# Mutations in a minibinder against a ParB/Sulfiredoxin domain-containing protein

The target was a ParB/Sulfiredoxin domain-containing protein from Halococcus.

Target sequence: MLFNDRIKDDETVESISREEMLRHWLEKEVHENDGDDLAVDAIEDEDRLLDELIDRKPIAESIFADSDLRWHHLDLQEDELEALHTIKGESGEDWRAITEENTIASIADHIHEADDLAELDTPKDLEQVVDFASKFPDDIEMEELIAVEETDEDAYLADGNHRAVAIALHRRDGGDYPEQEAYVGASADQLGS

Starting minibinder sequence: PPFRFDRRRYGDGIRAAERAFREYLRERGIYYDSDDRRSEYYRRKFEEFLREQGLDRYLPEVR

Computed backbone of the complex, before any changes:
Amino acid sequence: MLFNDRIKDDETVESISREEMLRHWLEKEVHENDGDDLAVDAIEDEDRLLDELIDRKPIAESIFADSDLRWHHLDLQEDELEALHTIKGESGEDWRAITEENTIASIADHIHEADDLAELDTPKDLEQVVDFASKFPDDIEMEELIAVEETDEDAYLADGNHRAVAIALHRRDGGDYPEQEAYVGASADQLGS
Amino acid sequence: PPFRFDRRRYGDGIRAAERAFREYLRERGIYYDSDDRRSEYYRRKFEEFLREQGLDRYLPEVR
């Protein structure tokens, strides 16, 4: 369990409500999509926030179907970032084409060690990852990553996979680990009672 | 069942086509993150969708 002790013991970890998490994620999606004029601050109904988010981010249906998650905002430590798995679903299968282990660390290792990126045989835009790593932290917006850890499952990145791999690659190239914030949804029973 | 673009529901233009693409993804449980959307990966998947839906006229507008 990647985040359990950190959430319980680190006073700098901030708890946020389910509604705050939905608003933040939906606002991010609206901001990133030119021509999307949804007035998120006018939505008072949490169920409507979720519906609007699912319309833009299908994985949100999977994540929020279980009301058991508790959300936190934290500064993501390097060892935590390195241990995260990639996003679930088809996009995650394309990361697993690089390595079945599919942790951020394992993917960064394969990219760093490759003589030619084409050898990795993935439809993922690995040139974008390398470009991010070379420009980091300059000219790259440091948005919060979004991670999920359900009971007895591996923690994974629901959002920010390319940037996470780029940070790990930047470290392997001798760069400093940046300050990287994250929202983390962890199952309540995992957090203990 | 196959997704079918409906002009009255989504409207006209590339932005409407992209909204339809997101609905197509949602109905099939196909997940992408923000970095995918800003990459060539998402662009290729969107182009495939446009061809499948008979919306080839928008292909030159895909960035």
């Amino acid at each position: 369990m990647l985040f359990n002790d950190r959430i319980k013991d680190d006073e700098t970890v901030e708890s946020i409500s389910r509604e705050e998490m939905l608003r933040h994620w939906l606002e991010k999606e609206v901001h990133e999509n030119d021509g999307d004029d949804l007035a998120v601050d006018a939505i008072e109904d949490e169920d409507r926030l979720l519906d609007e988010l699912i319309d833009r981010k299908p994985i949100a249906e999977s994540i929020f179907a279980d009301s058991d998650l508790r959300w936190h905002h934290l500064d993501l430590q390097e060892d935590e970032l390195e241990a995260l798995h990639t996003i679930k679903g088809e996009s995650g299968e394309d990361w697993r084409a690089i390595t079945e282990e599919n942790t951020i660390a394992s993917i960064a290792d394969h990219i760093h060690e490759a003589d030619d990126l084409a050898e990795l045989d993935t439809p993922k835009d690995l040139e974008q990852v390398v470009d991010f790593a070379s420009k980091f932290p300059d000219d790259i917006e440091m948005e919060e990553l979004i991670a999920v850890e359900e009971t007895d499952e591996d923690a994974y990145l629901a959002d920010g996979n390319h940037r996470a791999v780029a940070i790990a690659l930047h470290r392997r190239d001798g760069g400093d680990y940046p300050e990287q914030e994250a929202y983390v949804g962890a199952s309540a029973d995992q957090l203990g009672s | 069942p196959p997704f079918r673009f409906d002009r009255r529901r989504y409207g006209d233009g590339i932005r409407a086509a992209e909204r339809a693409f997101r609905e197509y993804l949602r109905e099939r449980g196909i997940y992408y993150d923000s970095d995918d959307r800003r990459s060539e990966y998402y662009r290729r998947k969107f182009e495939e969708f446009l061809r499948e839906q008979g919306l080839d006229r928008y292909l030159p507008e895909v960035r």

All structures and all effects on binding described here were computed predictions, not measurements.

## D36N

The mutation D36N replaced an aspartate in the binder's second helix with its neutral amide. The starting design, which served as the first parent, could not be placed reliably on the target, so D36 had no assignable partners. Predicted affinity fell relative to the parent. The mutant's position was equally uncertain, and the parent was kept.

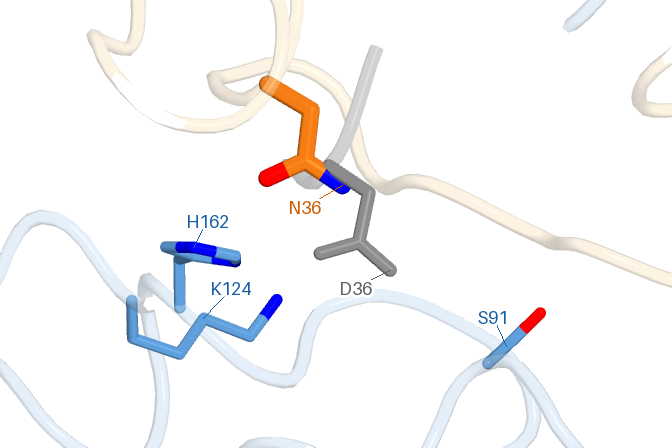
D36N near target S91, K124 and H162, with the old side chain in gray, the new one in orange and target residues in blue. Throughout, dashed lines are the polar contacts of just the one model drawn; the discussion ignores those that don't recur across predictions.

## D36S

D36S exchanged the same aspartate for a smaller, uncharged serine. The modelled interaction lost strength against the parent, and again no dependable binding mode emerged. Both replacements had removed a negative charge, suggesting that the carboxylate was useful here, and D36 was retained.

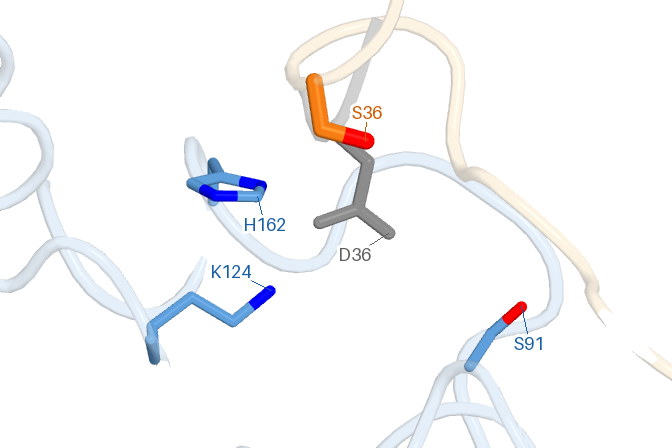
D36S with target S91, K124 and H162.

## R15N + E23N

Two charged residues in the binder's first helix, neither with known partners, became asparagine. Modelled with the target, this mutant appeared to be a weaker binder and was set aside. It had no well-defined placement to explain the result, although asparagine generally supports helices less well than arginine or glutamate.

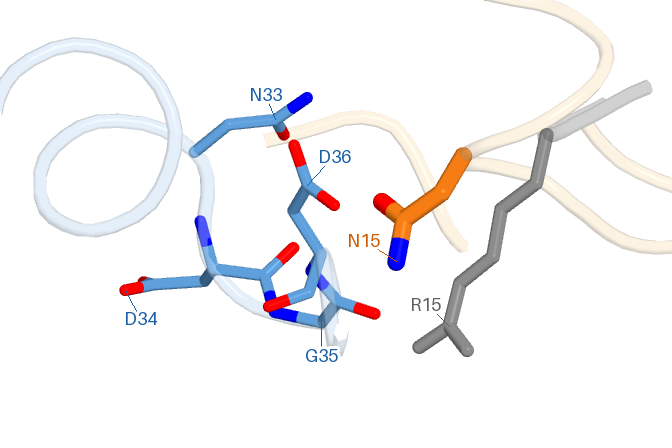
R15N beside target N33, D34, G35 and D36.

## R26E + Y41F

R26E reversed a charge in the binder's first helix, and Y41F removed a hydroxyl from the third. The contacts of both original residues were undetermined. The predicted effect was weaker binding, so the parent stood. The complex remained unresolved, and neither mutation could be singled out as the cause.

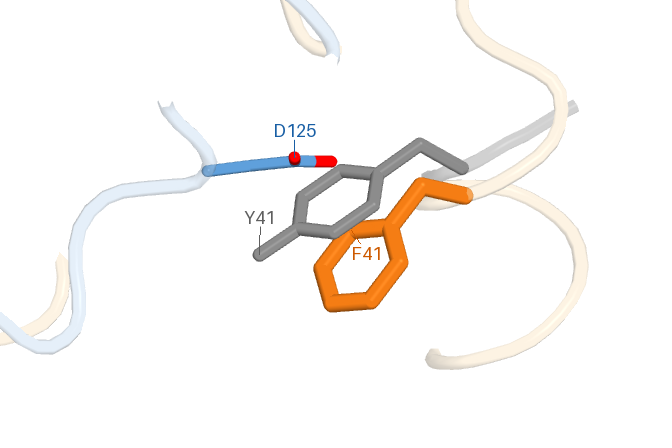
Y41F near target D125, with the parent laid onto the mutant's pose.

## Y41D + R44M

In the binder's third helix, an aromatic residue became acidic and a basic one became hydrophobic; neither had established partners. The substitutions reduced predicted affinity and were discarded. No trustworthy interface appeared, but the added negative charge may have been poorly suited to so acidic a target.

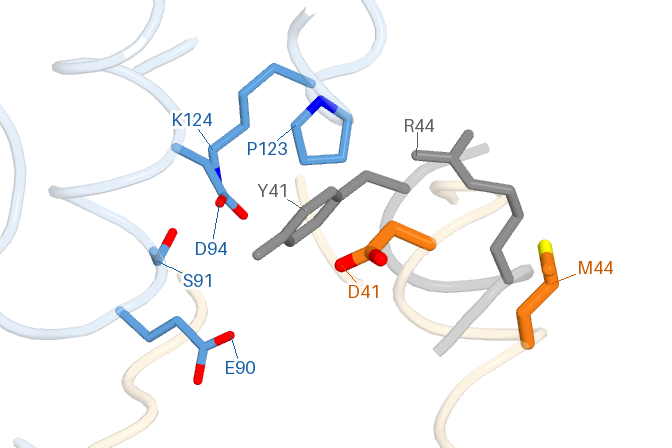
Y41D + R44M with target E90, S91, D94, P123 and K124.

## G29R

G29R placed an arginine in the loop after the binder's first helix, where the glycine had no assignable contacts. The mutation was predicted to stabilize the complex greatly, and this mutant became the parent. The binder now adopted a defined position on the target, yet R29 itself only grazed target E61, too little to explain so large a gain. Replacing a flexible glycine may have helped to order the loop, while the positive charge may have complemented the acidic surface.

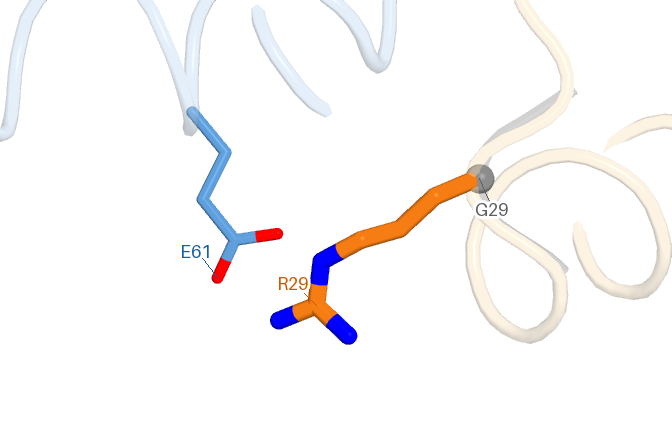
G29R next to target E61.

## R29P

R29P put proline in the same binder loop, in place of the arginine that had brushed target E61. Predicted affinity fell sharply relative to the parent, and the defined binding mode disappeared. Rigidity alone was evidently insufficient. Glycine and proline both lack a long, charged side chain and both have unusual backbone preferences, so either feature might explain the advantage of R29, which was kept.

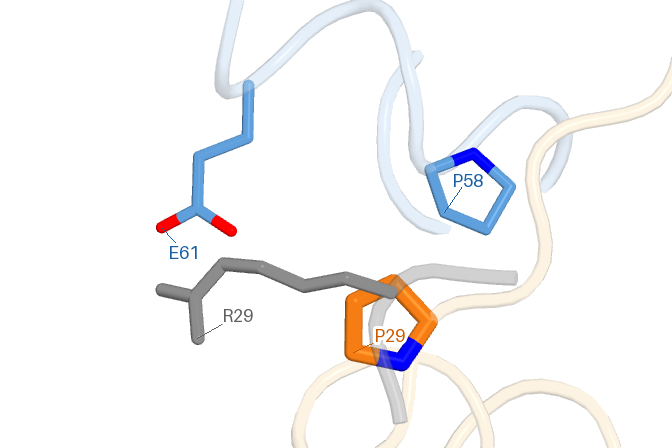
R29P with target P58 and E61.

## D33F + D35Y

Two binder aspartates were replaced with aromatic residues. D33, in the loop, had lain against target D159 and N161, despite sharing the former's charge, and had hydrogen-bonded to N161 and the backbone of G160 and N161. D35, in the second helix, had rested against target G160, H162 and R163, bonding to the backbone from N161 to R163 and forming a salt bridge with R163.

The modelled interaction lost much of the parent's strength, and the mutant, which could no longer be placed with confidence, was rejected. Bulky rings probably could not replace small carboxylates in this backbone-binding network, although the two effects were not separable.

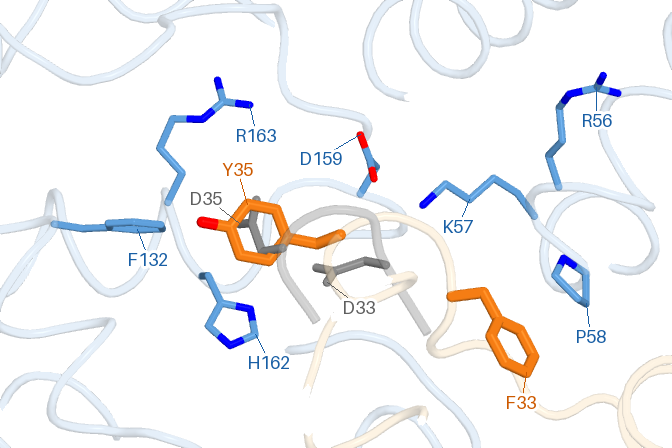
D33F + D35Y among target R56, K57, P58, D159, H162 and R163.

## K45Q

K45Q neutralized a lysine in the binder's third helix that had formed salt bridges with target E90 and D94. In the modelled complex, the mutant appeared to be a far weaker binder. Q45 made no persistent contact, and binder Y41 lost its packing against target S91. This acidic patch seemed to require a positive charge rather than merely a polar group, and K45 stayed.

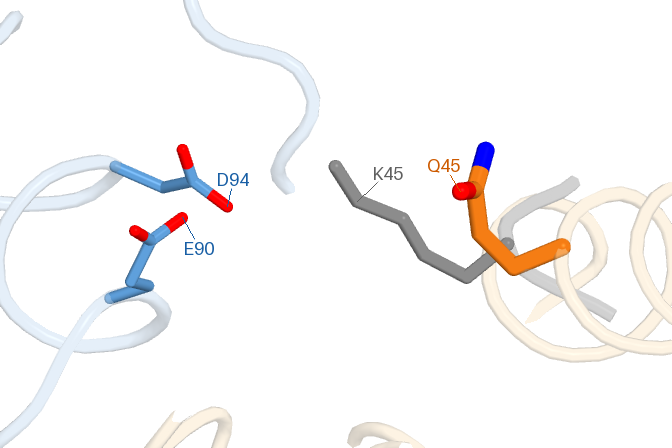
K45Q with target E90 and D94.

## D33A

D33A trimmed the binder loop aspartate that had hydrogen-bonded to target G160 and N161 while lying close to D159. The computed effect was much weaker binding, and the mutation was not adopted. The mutant had no reliable placement. Since alanine adds no bulk, the result suggested that the hydrogen bonds of D33 mattered in their own right and outweighed any repulsion from target D159.

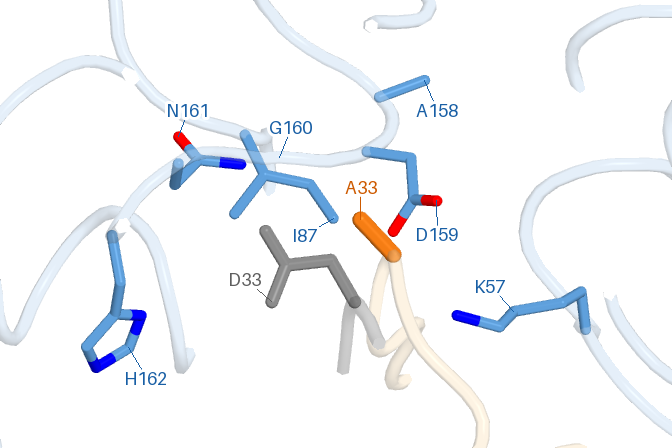
D33A near target D159, G160, N161 and H162, with the mutant laid onto the parent's pose.

## R37E + E40P

R37E reversed a charge in the binder's second helix, where the arginine had made only marginal contact with target N33. E40P changed a residue early in the third helix that had leaned on target D125 and hydrogen-bonded to it through the binder backbone.

Together the substitutions enhanced predicted affinity, giving a new parent. E37 formed a salt bridge with target K57, although it also approached the like-charged E29, while P40 had no lasting contact. Binder R22 gained packing against target R56 and P58 and a hydrogen bond to the D55 backbone. Conversely, binder R26, Y32 and D35 lost packing against target I54, S91 and G160, respectively. The new salt bridge, the removal of an acid beside target D125 and proline's tolerance of helix starts could each have contributed.

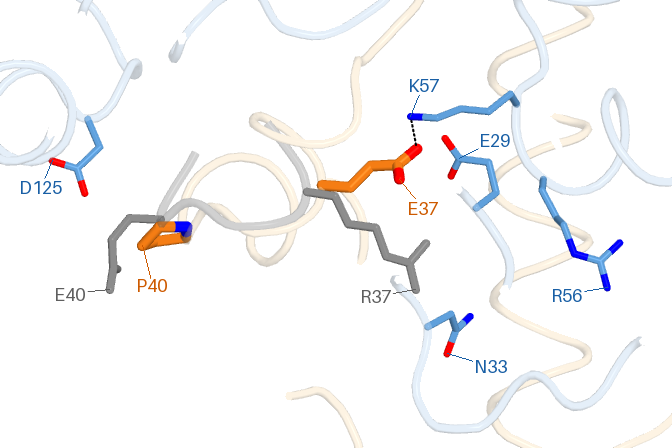
R37E + E40P with target E29, N33, R56, K57 and D125.

## R22K + E48A

R22K altered the residue in the binder's first helix that had packed against target R56 and P58 and bonded to the D55 backbone. E48A shortened a residue in the third helix with no regular partner.

The pair was predicted to stabilize the complex, and both mutations were carried forward. K22 kept the packing but bonded to the backbone of target R56 instead, close to the like-charged K57. A48 made no sustained contact. Binder D35 regained target G160, P40 settled against target D125, and the backbone of binder Y41 bonded to D125. A subtly better fit or the loss of a negative charge may have been responsible, but neither mutation was tested alone.

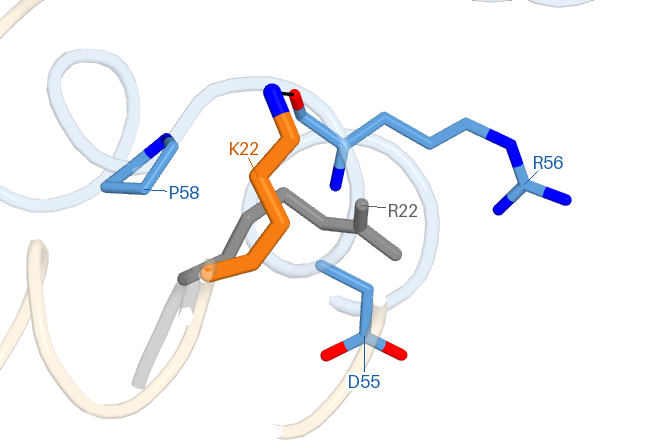
R22K against target D55, R56 and P58.

## E23A

E23A removed a glutamate from the binder's first helix that had not consistently touched the target. Predicted affinity stayed about level, and the parent was retained. A23 likewise lay outside the interface, which probably explained the tolerance. Elsewhere, binder R15 gained a hydrogen bond to the target G35 backbone and binder R26 met target I54, while binder R44 lost its bond to the target P123 backbone.

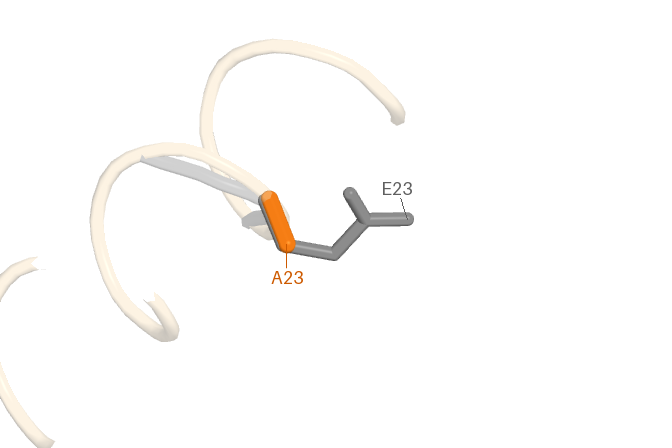
E23A, with no target residue close enough to be drawn.

## Y31R + P40R

Arginine replaced binder Y31, a loop residue packed against target P58, I59 and I87, and binder P40, which had rested on target D125 and Q128. The modelled interaction was far weaker than the parent's, and the mutant was dropped. Its position on the target became uncertain. Exchanging an aromatic ring for a charged group at a hydrophobic patch was a plausible cause, though P40R may also have contributed.

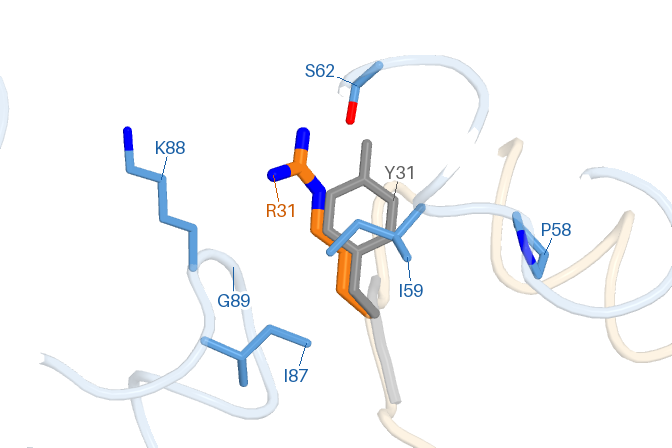
Y31R with target P58, I59, S62, I87, K88 and G89.

## D33E

D33E lengthened by one methylene the binder aspartate that had bonded to target G160 and N161, preserving its charge. Modelled with the target, the mutant appeared to bind far more weakly, so D33 remained. The binder adopted a different pose, in which E33 packed against target I87 and S91 and formed a salt bridge with K124. Taken with the alanine and phenylalanine mutants, this suggested that the original site needed both a carboxylate and the short reach of aspartate.

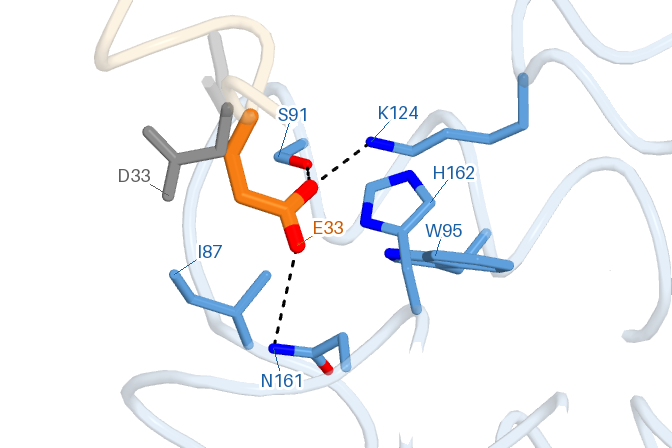
D33E with target I87, S91, K124, N161 and H162, with the parent laid onto the mutant's pose.

## E23A + D56E

E23A was combined with D56E in the binder's fourth helix; neither original residue had a stable partner on the target. Binding was predicted to be about as strong as before, and the parent was kept. Both new side chains stayed clear of the interface. Binder R26 gained contact with target I54, whereas binder D35 lost target G160, and binder P40 and Y41 lost their contacts with target D125. Those particular contacts may therefore have contributed little.

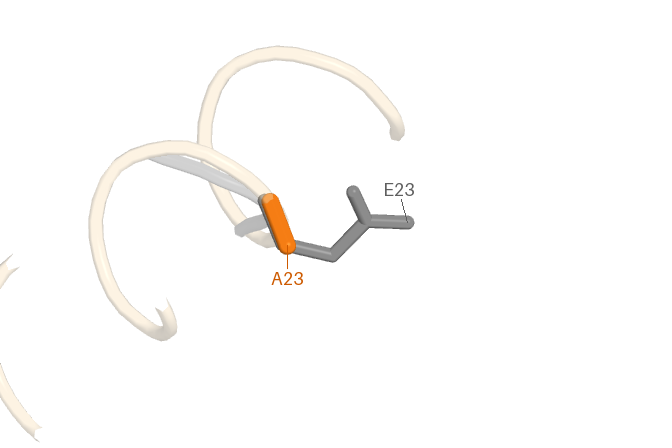
E23A, which had no target residue near enough to be shown.

## K22Q + D35N

Two charged binder residues became neutral amides. K22 had packed against target R56 and P58 and bonded to the R56 backbone. D35 had contacted target G160 and H162, bonded to the backbone of H162 and R163, and paired with the charge of R163.

The substitutions greatly reduced predicted affinity and were not retained. No convincing binding mode remained. Asparagine preserves the size of aspartate but cannot form its salt bridge, making D35N a plausible cause, although the share due to K22Q was unknown.

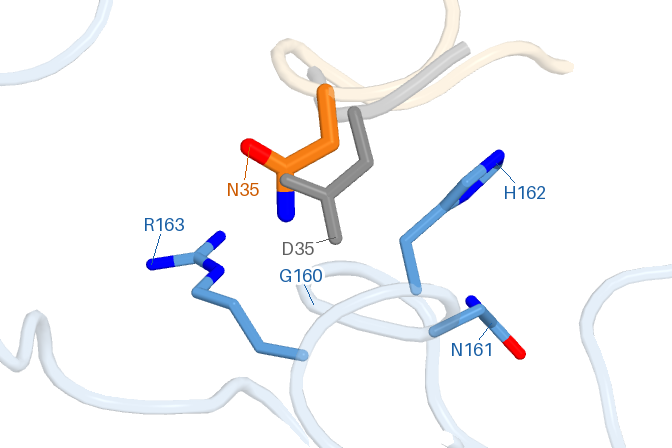
D35N near target G160, N161, H162 and R163, with the mutant laid onto the parent's pose.

## The R22K + G29R + R37E + E40P + E48A design

The best design overall carried these five mutations. It was predicted to bind far better than the starting design, through a confidently modelled interface.

Final minibinder sequence: PPFRFDRRRYGDGIRAAERAFKEYLRERRIYYDSDDERSPYYRRKFEAFLREQGLDRYLPEVR

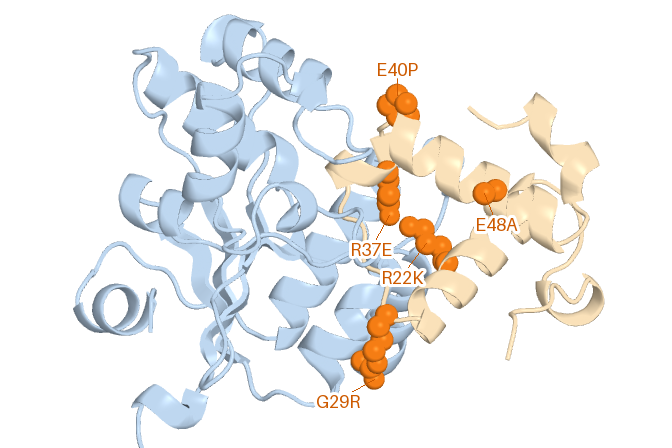
The whole final complex, with the target in pale blue, the binder in pale orange and side chains that differ from the start as orange spheres.

The predictions favored short acidic side chains against the target segment from D159 to R163. Aspartate was preferred at binder position 33, where smaller and longer replacements were both costly, and probably at 35, which was changed only alongside other residues. Between them, binder S34 hydrogen-bonded to target E29, E32, K57 and D159. Acids at binder positions 36 and 37 paired with target K124 and K57, respectively.

Around this center, the favored design presented positive charges to the target's acids: binder K45 to E90 and E93, R26 to E61, and R38 to E32. Of these, only K45 was tested alone. Binder Y31 covered the hydrophobic patch of target P58, I59 and I87, binder Y41 lay against target E93 and P123, and binder K22 reached the target R56 backbone. Arginine was strongly favored over glycine or proline at binder position 29, despite having no persistent contact in the final complex, whereas the tested changes to alanine at 23 and glutamate at 56 made little difference.

On these predictions, the changes to avoid were altering the length or charge of binder D33, neutralizing K45 and returning to glycine or introducing proline at position 29. Less certainly, the predictions also disfavored removing the charges of binder D35 and D36 or replacing the ring of Y31 with a charged side chain.